# Substitutions in a minibinder against a YHS domain-containing protein

The target is a YHS domain-containing protein from Mesorhizobium.

Target sequence: MTSMNRRDALAVLIGLSGALSFAFDTAAHSEEDRLAIKGYDPVAYFTEAKPMIGDPQYQYELDGALYRFASTLHLDLFKADPDRYLPQYQNWCTAALSRGYRLVADPNNWVIHEGRLYVFGGPAGPGKFAADPAVMVSNADANYPRLPDLPKWPPQ

Starting binder sequence: QQEELEALKIAALIVAMALEQLRQMLKNADDEGKLAIAKAMIPVAQVANNLRQTINKLQYELQKEEEEEEEEEGDDDDDDDD

The two are predicted to dock like this:
Amino acid sequence: MTSMNRRDALAVLIGLSGALSFAFDTAAHSEEDRLAIKGYDPVAYFTEAKPMIGDPQYQYELDGALYRFASTLHLDLFKADPDRYLPQYQNWCTAALSRGYRLVADPNNWVIHEGRLYVFGGPAGPGKFAADPAVMVSNADANYPRLPDLPKWPPQ
Amino acid sequence: QQEELEALKIAALIVAMALEQLRQMLKNADDEGKLAIAKAMIPVAQVANNLRQTINKLQYELQKEEEEEEEEEGDDDDDDDD
């Protein structure tokens, strides 16, 4: 049991502040690693037909992924039927995945196809998807279970 | 194809204006009204998304034709769509 004087109390406060800062930074980094579709609202694509950035105040964790929403209304819609709004391959570019590669999507590039949300890494993705959706979905479905082992796009 | 693309873009603009009007009503509604308006927005947004997919397909087809003409003239496009 240490006796506390002003110098010892200051050292404890500095250490505690450092630990809290590290904990906040670690928590923020951990949240970002779990953050689905860069924090974009998955419901907004269906209700407003546009990408909308979610608010950290309105978030929900599902299957290890953290989803954010632009409103309590979108949060409630998602909680009531998450399978309706979930991006089909989480954060991953559908086109790259269909070719056997990993590429993190930019949620500003999206398609709603047969009531499902797909995201892409670049602006050409939605057009390539529209040319033959069934083939791209079929290939992406086959590769998605292998995701941890897929090479990054572009290929080396 | 260009005439079809322009007509679809006009239709998409009209639907976007309808969604914006519904969004403004949403902002001013109470909780019960917000849910009703949000439910009404879903089918309108579905029309918008269907139009967007058709537009994407036509734009891709027009872009593909342009790229084939450029390849016949000797240049390759660097197509990085991921």
């Amino acid at each position: 049991m240490t006796s506390m004087n002003r110098r010892d109390a200051l050292a404890v406060l500095i250490g505690l502040s450092g630990a809290l800062s590290f904990a906040f930074d670690t928590a923020a980094h951990s949240e970002e690693d779990r953050l689905a579709i860069k924090g974009y609202d998955p419901v907004a694509y269906f209700t407003e037909a546009k990408p909308m950035i979610g608010d950290p105040q309105y978030q929900y964790e599902l299957d290890g992924a953290l989803y954010r929403f632009a409103s309590t209304l979108h949060l409630d819609l998602f909680k009531a039927d998450p399978d309706r709004y979930l991006p089909q391959y989480q954060n991953w570019c559908t086109a790259a995945l269909s070719r056997g590669y990993r590429l993190v999507a930019d949620p500003n590039n999206w398609v709603i196809h047969e009531g499902r949300l797909y995201v892409f890494g670049g602006p050409a993705g939605p057009g390539k998807f529209a040319a033959d959706p069934a083939v791209m979905v079929s290939n992406a479905d086959a590769n998605y279970p292998r995701l941890p082992d897929l090479p990054k796009w572009p290929p080396q | 194809q260009q005439e079809e693309l322009e007509a679809l873009k006009i239709a998409a603009l009209i639907v976007a204006m309808a969604l914006e009007q519904l969004r403004q009503m949403l902002k001013n509604a109470d909780d019960e009204g917000k849910l009703a308006i949000a439910k009404a927005m879903i089918p309108v947004a579905q029309v918008a998304n269907n139009l967007r997919q058709t537009i994407n397909k036509l734009q891709y087809e027009l872009q593909k034709e342009e790229e084939e003409e450029e390849e016949e003239e000797g240049d390759d496009d660097d197509d990085d769509d991921d």

All structures and binding outcomes described here come from computation, not from experiment.

1. A38I/N49Y changes two residues on the binder's second helix. Ala38 grazes target Leu73, while Asn49 hydrogen-bonds to the backbone of target Tyr45 and rests against Ala49 and Ile112. Computed binding goes down sharply, and no reliable bound structure emerges. A tyrosine ring may be too large for the asparagine's site, though A38I could share the blame.

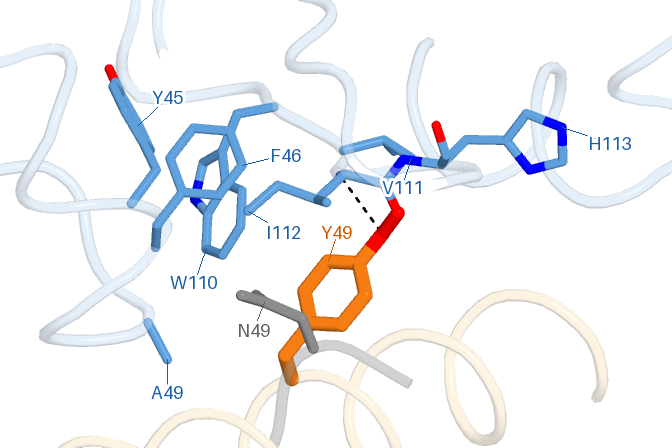
N49Y near target Tyr45, Ala49 and Ile112, with the old side chain gray, the new one orange and target residues blue. Here and below, any dashes link polar atoms that lie close in one sampled model; some don't hold up in repeat predictions, and the text doesn't count them.

2. R52W/D81I/D82E replaces binder Arg52, which lies against target Trp110 and hydrogen-bonds to its backbone, and two tail aspartates with no stable contacts. The variant is predicted to bind more weakly. Trp52 only brushes target Ala49, while Glu82 forms a backbone-to-backbone hydrogen bond with target Gly121. Losing the hold on Trp110 probably outweighs that addition.

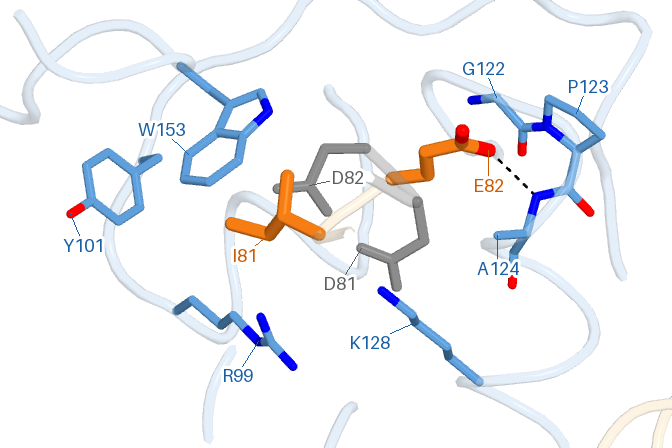
D81I and D82E with target Arg99, Ala124, Lys128 and Trp153.

3. R52W/K57I again replaces the partner of target Trp110, along with binder Lys57, which touches target Ala130. The pair is computed to be strongly unfavorable, and the binder cannot be placed with confidence. Isoleucine, branched close to the backbone, may fit poorly here and compound the loss of arginine.

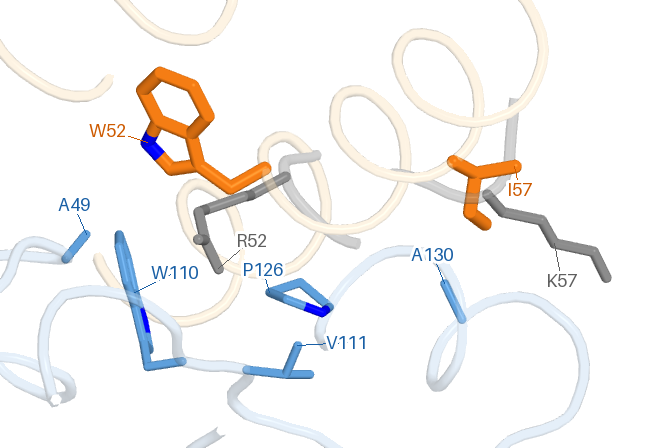
R52W and K57I with target Trp110, Pro126 and Ala130.

4. A45K/R52M/Q53N alters binder Ala45, which sits against target Thr47 and Glu48; Arg52, on target Trp110; and Gln53, which hydrogen-bonds to target His113. Computed binding goes down steeply. There is no dependable model of the complex, but lysine may crowd the alanine's space, and a methionine side chain cannot donate arginine's hydrogen bond.

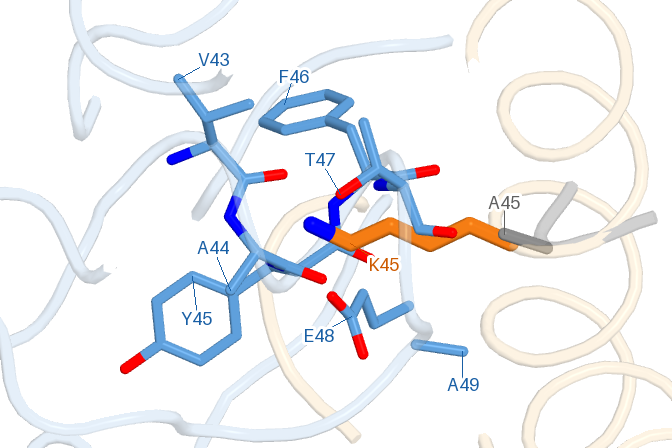
A45K laid onto the earlier design's pose, near target Thr47 and Glu48.

5. N49D/R52K makes conservative substitutions in the binder residues that hydrogen-bond to the target backbone at Tyr45 and Trp110. This variant is predicted to bind much more weakly, and its placement is uncertain. Chemical resemblance may not be enough: aspartate lacks asparagine's hydrogen-bond donor, and lysine lacks arginine's flat guanidinium group.

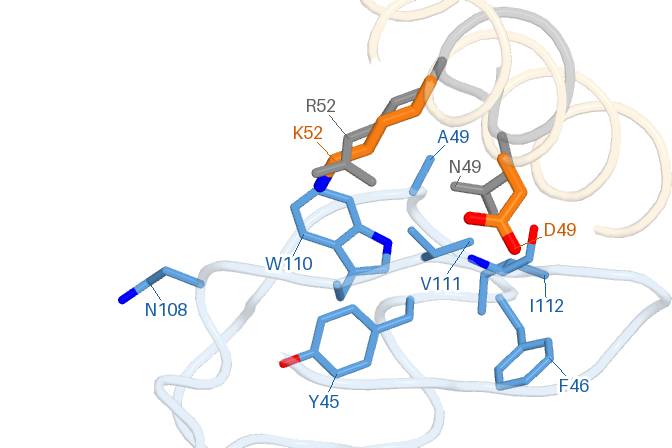
N49D and R52K laid onto the earlier design's pose, near target Tyr45, Trp110 and Ile112.

6. L13G/I42M changes binder Leu13, which has no lasting target contact, and Ile42, which just reaches target Phe46 and Thr47. Computed binding goes up, making this the running best. Met42 settles against target Thr47 and Leu77, and binder Leu26 gains contact with target Leu73. Gly13 stays off the interface, so methionine's longer, flexible side chain is the likelier cause, although neither substitution is tested alone.

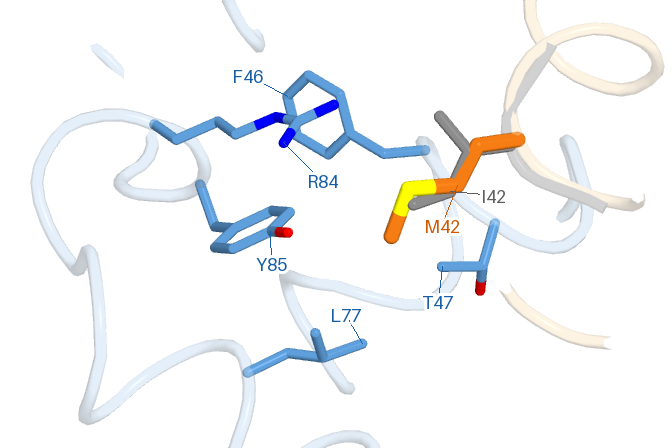
I42M with target Phe46, Thr47, Leu77 and Tyr85.

7. A38Q/M42A/Q53S replaces binder Ala38, beside target Leu73; the new Met42, on target Thr47 and Leu77; and Gln53, bonded to target His113. The combination is computed to be very unfavorable. Gln38 now meets Leu73, but Ala42 loses hold of the target and Ser53 only skims target Ala130. Both shortened side chains seem unable to span the gap.

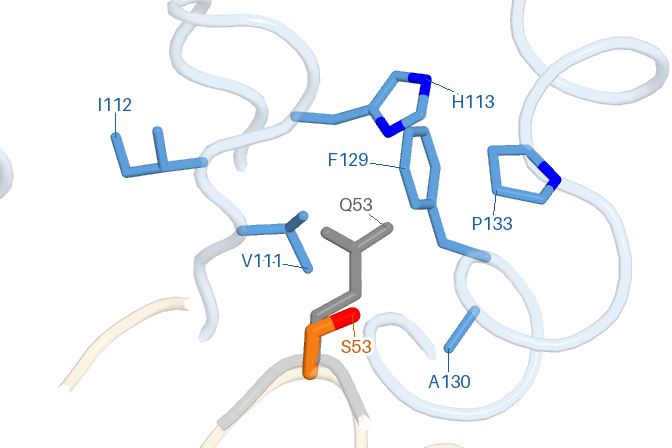
Q53S with target Val111, His113 and Ala130.

8. L19F/N56A/K57L changes binder Leu19, lightly touching target Thr47, Glu48 and Ala49, plus Asn56 and Lys57, which contact target Pro126 and Ala130 respectively. Computed binding goes down a long way. Phe19 lies on target Glu48 and Ala49, Ala56 keeps Pro126, and Leu57 covers target Ala130 and Ala131. However, binder Asn49 loses its contact with target Ala49, so the new ring may disturb that site.

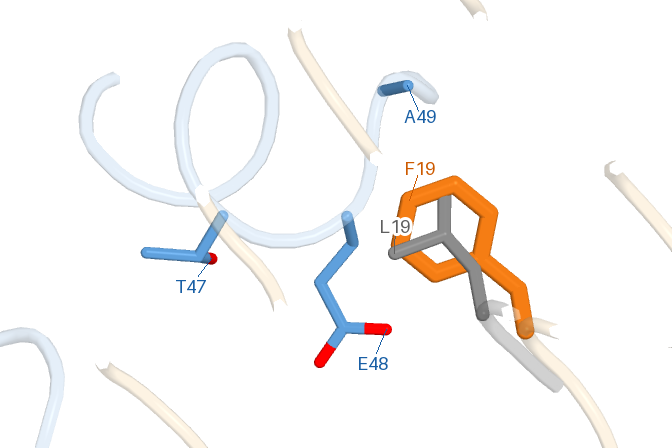
L19F with target Thr47, Glu48 and Ala49.

9. L26F/K57E alters binder Leu26, on target Leu73, and Lys57, on target Ala130. The variant is predicted to bind far more weakly. Phe26 keeps the Leu73 contact, whereas Glu57 hardly reaches Ala130. A shorter side chain ending in a carboxylate probably suits this nonpolar spot less well than lysine's long hydrocarbon stem.

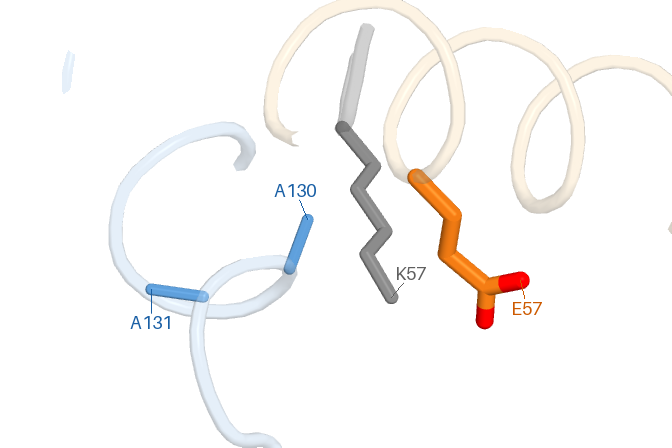
K57E with target Ala130 and Ala131.

10. R23Y/N56H replaces binder Arg23, which touches target Glu48 but lies near the like charge of target Lys50, and Asn56, on target Pro126. The pair is computed to be unfavorable. Tyr23 contacts target Glu48 and Met52, His56 contacts target Pro126 and Gly127, and binder Glu20 gains a salt bridge to Lys50. Binder Leu26 leaves target Leu73, but the contacts do not clearly explain the decline.

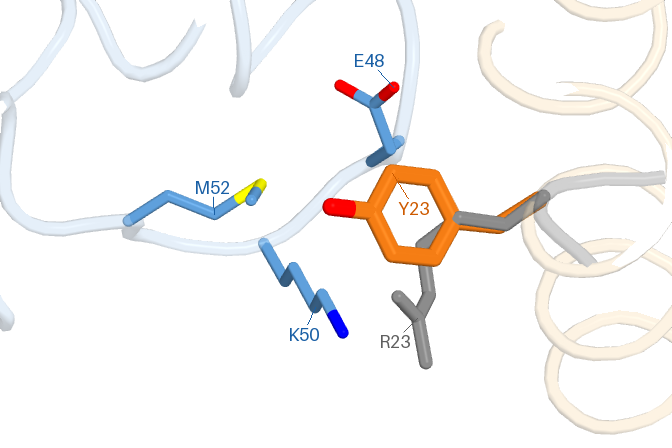
R23Y with target Glu48, Lys50 and Met52.

11. M41L/A48V/N49Q changes binder Met41, on target Glu48; Ala48, grazing target Ala49; and Asn49, bonded to the backbone of target Tyr45. Computed binding goes down sharply, leaving no trustworthy structure to inspect. Glutamine keeps the amide, but its extra carbon may misplace the hydrogen bond, and valine may add crowding nearby.

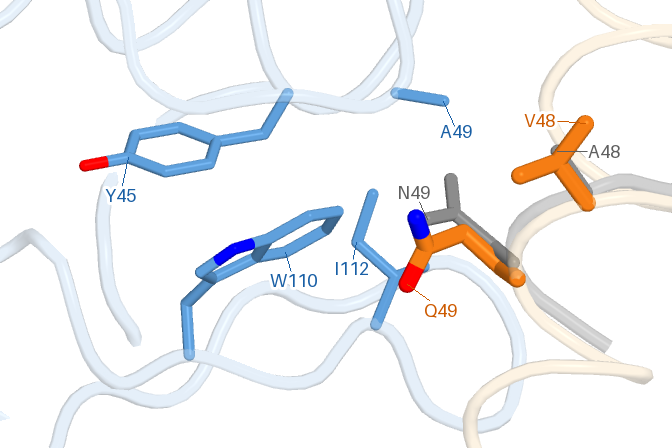
N49Q and A48V with target Tyr45, Ala49, Trp110 and Ile112.

12. T54Q/K57L/D81P replaces binder Lys57, on target Ala130, along with Thr54 and Asp81, neither of which holds a target contact. The variant is predicted to bind more tightly and becomes the running best. Leu57 keeps Ala130, and Gln54 remains uninvolved. In the tail, Pro81 meets target Ala96, Arg99 and Trp153, Asp80 makes backbone hydrogen bonds with target Arg99 and Lys128, and Asp82 touches target Ala124. Proline may steady the tail, and leucine may suit the nonpolar surface, but their effects cannot be separated.

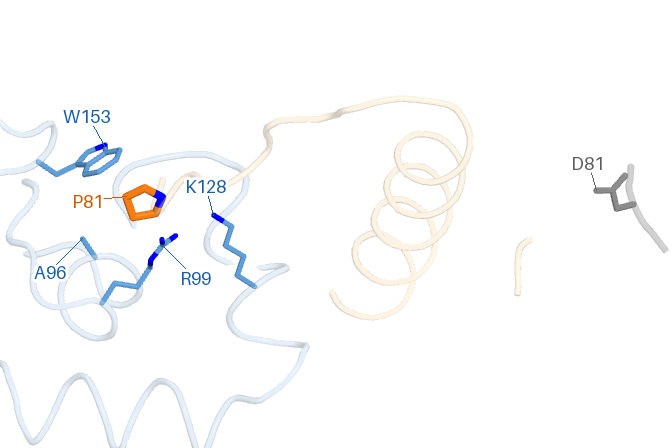
D81P, with the old binder laid onto the new pose, near target Ala96, Arg99, Lys128 and Trp153.

13. M42I/Q53F/L62I changes binder Met42, on target Thr47 and Leu77; Gln53, which touches target Val111 and hydrogen-bonds to His113; and Leu62, off the interface. Computed binding is essentially unchanged, so the running best stays. Phe53 spreads over target Val111, His113, Phe129 and Ala130, and binder Leu57 gains target Ala131. Meanwhile Ile42 loses Leu77, and binder Asp80 loses its bond to target Arg99. The gains and losses plausibly cancel.

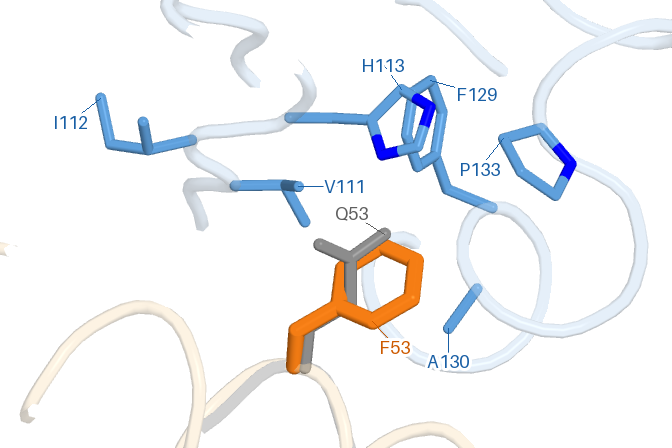
Q53F with target Val111, His113, Phe129 and Ala130.

14. A16M/M25I/Q53F replaces the same Gln53, on target Val111 and His113, together with two first-helix residues that lack stable contacts. Computed binding goes up, and all three substitutions enter the running best. Phe53 covers the same patch as before, now with Met42 retained, while Met16 reaches target Ala49 and Ile25 makes no lasting contact. Binder Leu35 and Leu57 gain target Leu73 and Ala131 respectively, though the tail releases target Trp153 and Ala124. Broader nonpolar packing by Phe53 and Met16 is a likely explanation.

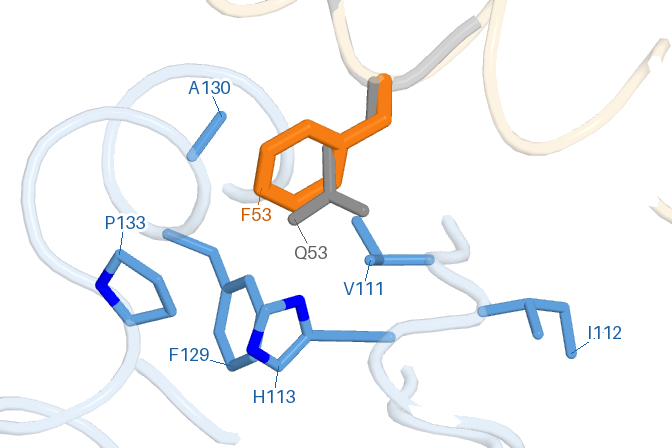
Q53F among target Val111, His113, Phe129, Ala130 and Pro133.

15. L19D/A45N/D80I alters binder Leu19, on target Glu48; Ala45, on target Thr47; and Asp80, now only brushing target Arg99. The set is computed to be strongly unfavorable, with no convincing bound arrangement. Asp19 could be repelled by Glu48, and asparagine may be too large for position 45.

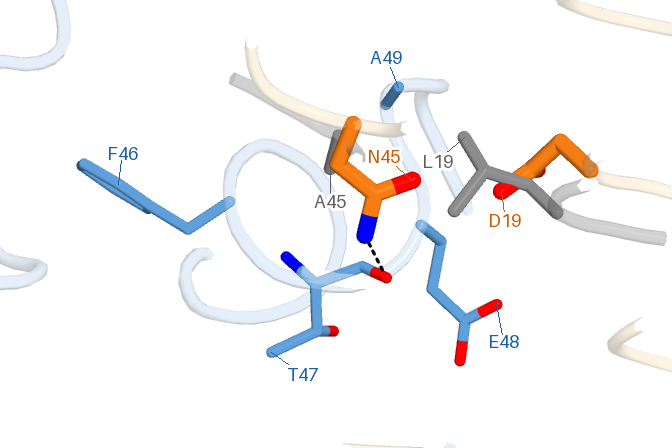
A45N and L19D with target Thr47, Glu48 and Ala49.

16. L19E/N49M/L57V replaces binder Leu19, on target Glu48; Asn49, bonded to target Tyr45; and Leu57, on target Ala130 and Ala131. The variant is predicted to bind much more weakly, and its contacts cannot be reliably assigned. Each substitution could hurt: glutamate brings like charges together, methionine removes a hydrogen-bonding amide, and valine is shorter and less suited to a helix.

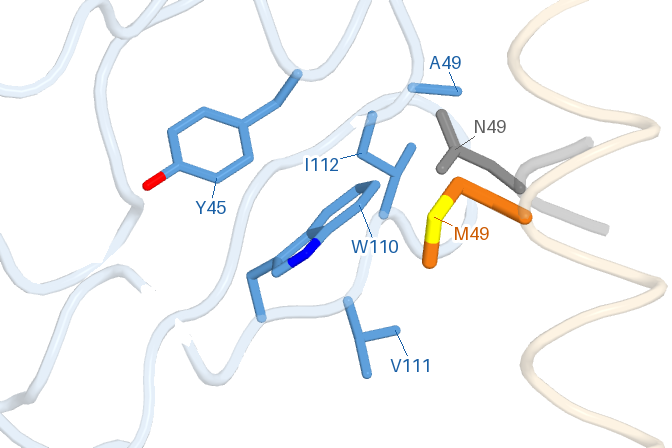
N49M with target Tyr45, Ala49 and Ile112.

17. M42I/R52N/Y60D changes binder Met42, now on target Thr47, Leu77 and Tyr85; Arg52, on target Trp110; and Tyr60, across target Gly127, Lys128 and Ala131. Computed binding goes down. Ile42 keeps only Thr47, Asp60 keeps only Gly127, and Asn52 scarcely reaches target Ala49 and Trp110. Binder Arg23 and Met41 also stop packing against target Glu48. Shorter side chains appear to thin the interface in several places.

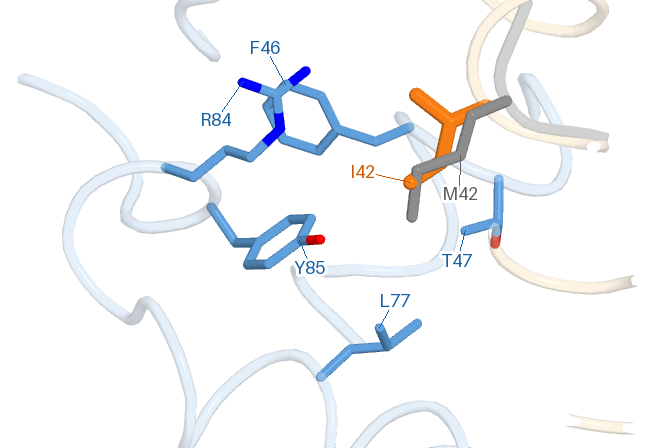
M42I with target Thr47, Leu77 and Tyr85.

18. A45R/L57I/P81L alters binder Ala45, on target Thr47; Leu57, on target Ala130 and Ala131; and Pro81, which no longer holds a steady contact. Computed binding goes down steeply, and no well-defined complex results. Arginine probably overfills the alanine's space, though the other substitutions may contribute.

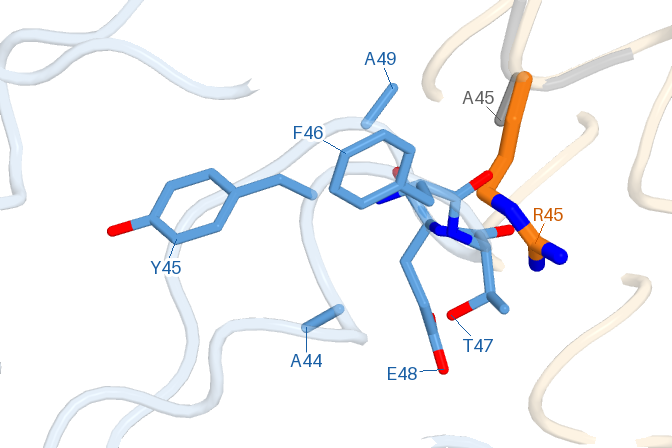
A45R laid onto the earlier design's pose, near target Thr47 and Glu48.

The best design overall is variant 14, which carries L13G/A16M/M25I/I42M/Q53F/T54Q/K57L/D81P. It is predicted to bind far more tightly than the starting binder, and its interface is modelled with confidence.

Final binder sequence: QQEELEALKIAAGIVMMALEQLRQILKNADDEGKLAIAKAMMPVAQVANNLRFQINLLQYELQKEEEEEEEEEGDDDDDDPD

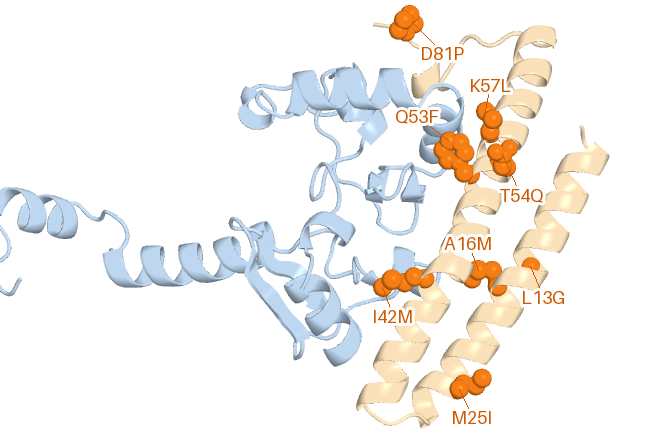
The whole final complex, with the target pale blue, the binder pale orange and side chains that differ from the start as orange spheres.

The predictions favor an interface carried mainly by the binder's second helix, with Asn49 and Arg52 hydrogen-bonding to the target backbone at Tyr45 and Trp110, and a small Ala45 against target Thr47. Every variant that replaces one of these fares worse, although always alongside other substitutions.

Around that center, the predictions favor side chains with nonpolar reach: Met42 on target Thr47, Leu77 and Tyr85; Phe53 on target Val111, His113, Phe129 and Ala130; Leu57 on target Ala130 and Ala131; and Tyr60 across target Gly127, Lys128 and Ala131. From the first helix, Met16 meets target Ala49, Leu19 rests on target Glu48, and Arg23 forms a salt bridge with that glutamate. The tail supplies a salt bridge from Asp79 to target Lys128, but its contacts shift between designs and look less dependable.

On the binder, the predictions argue against enlarging position 45, making even conservative substitutions at 49 or 52, shortening 42, 53 or 60, placing acidic residues at 19 or 57, and using valine or isoleucine at 57.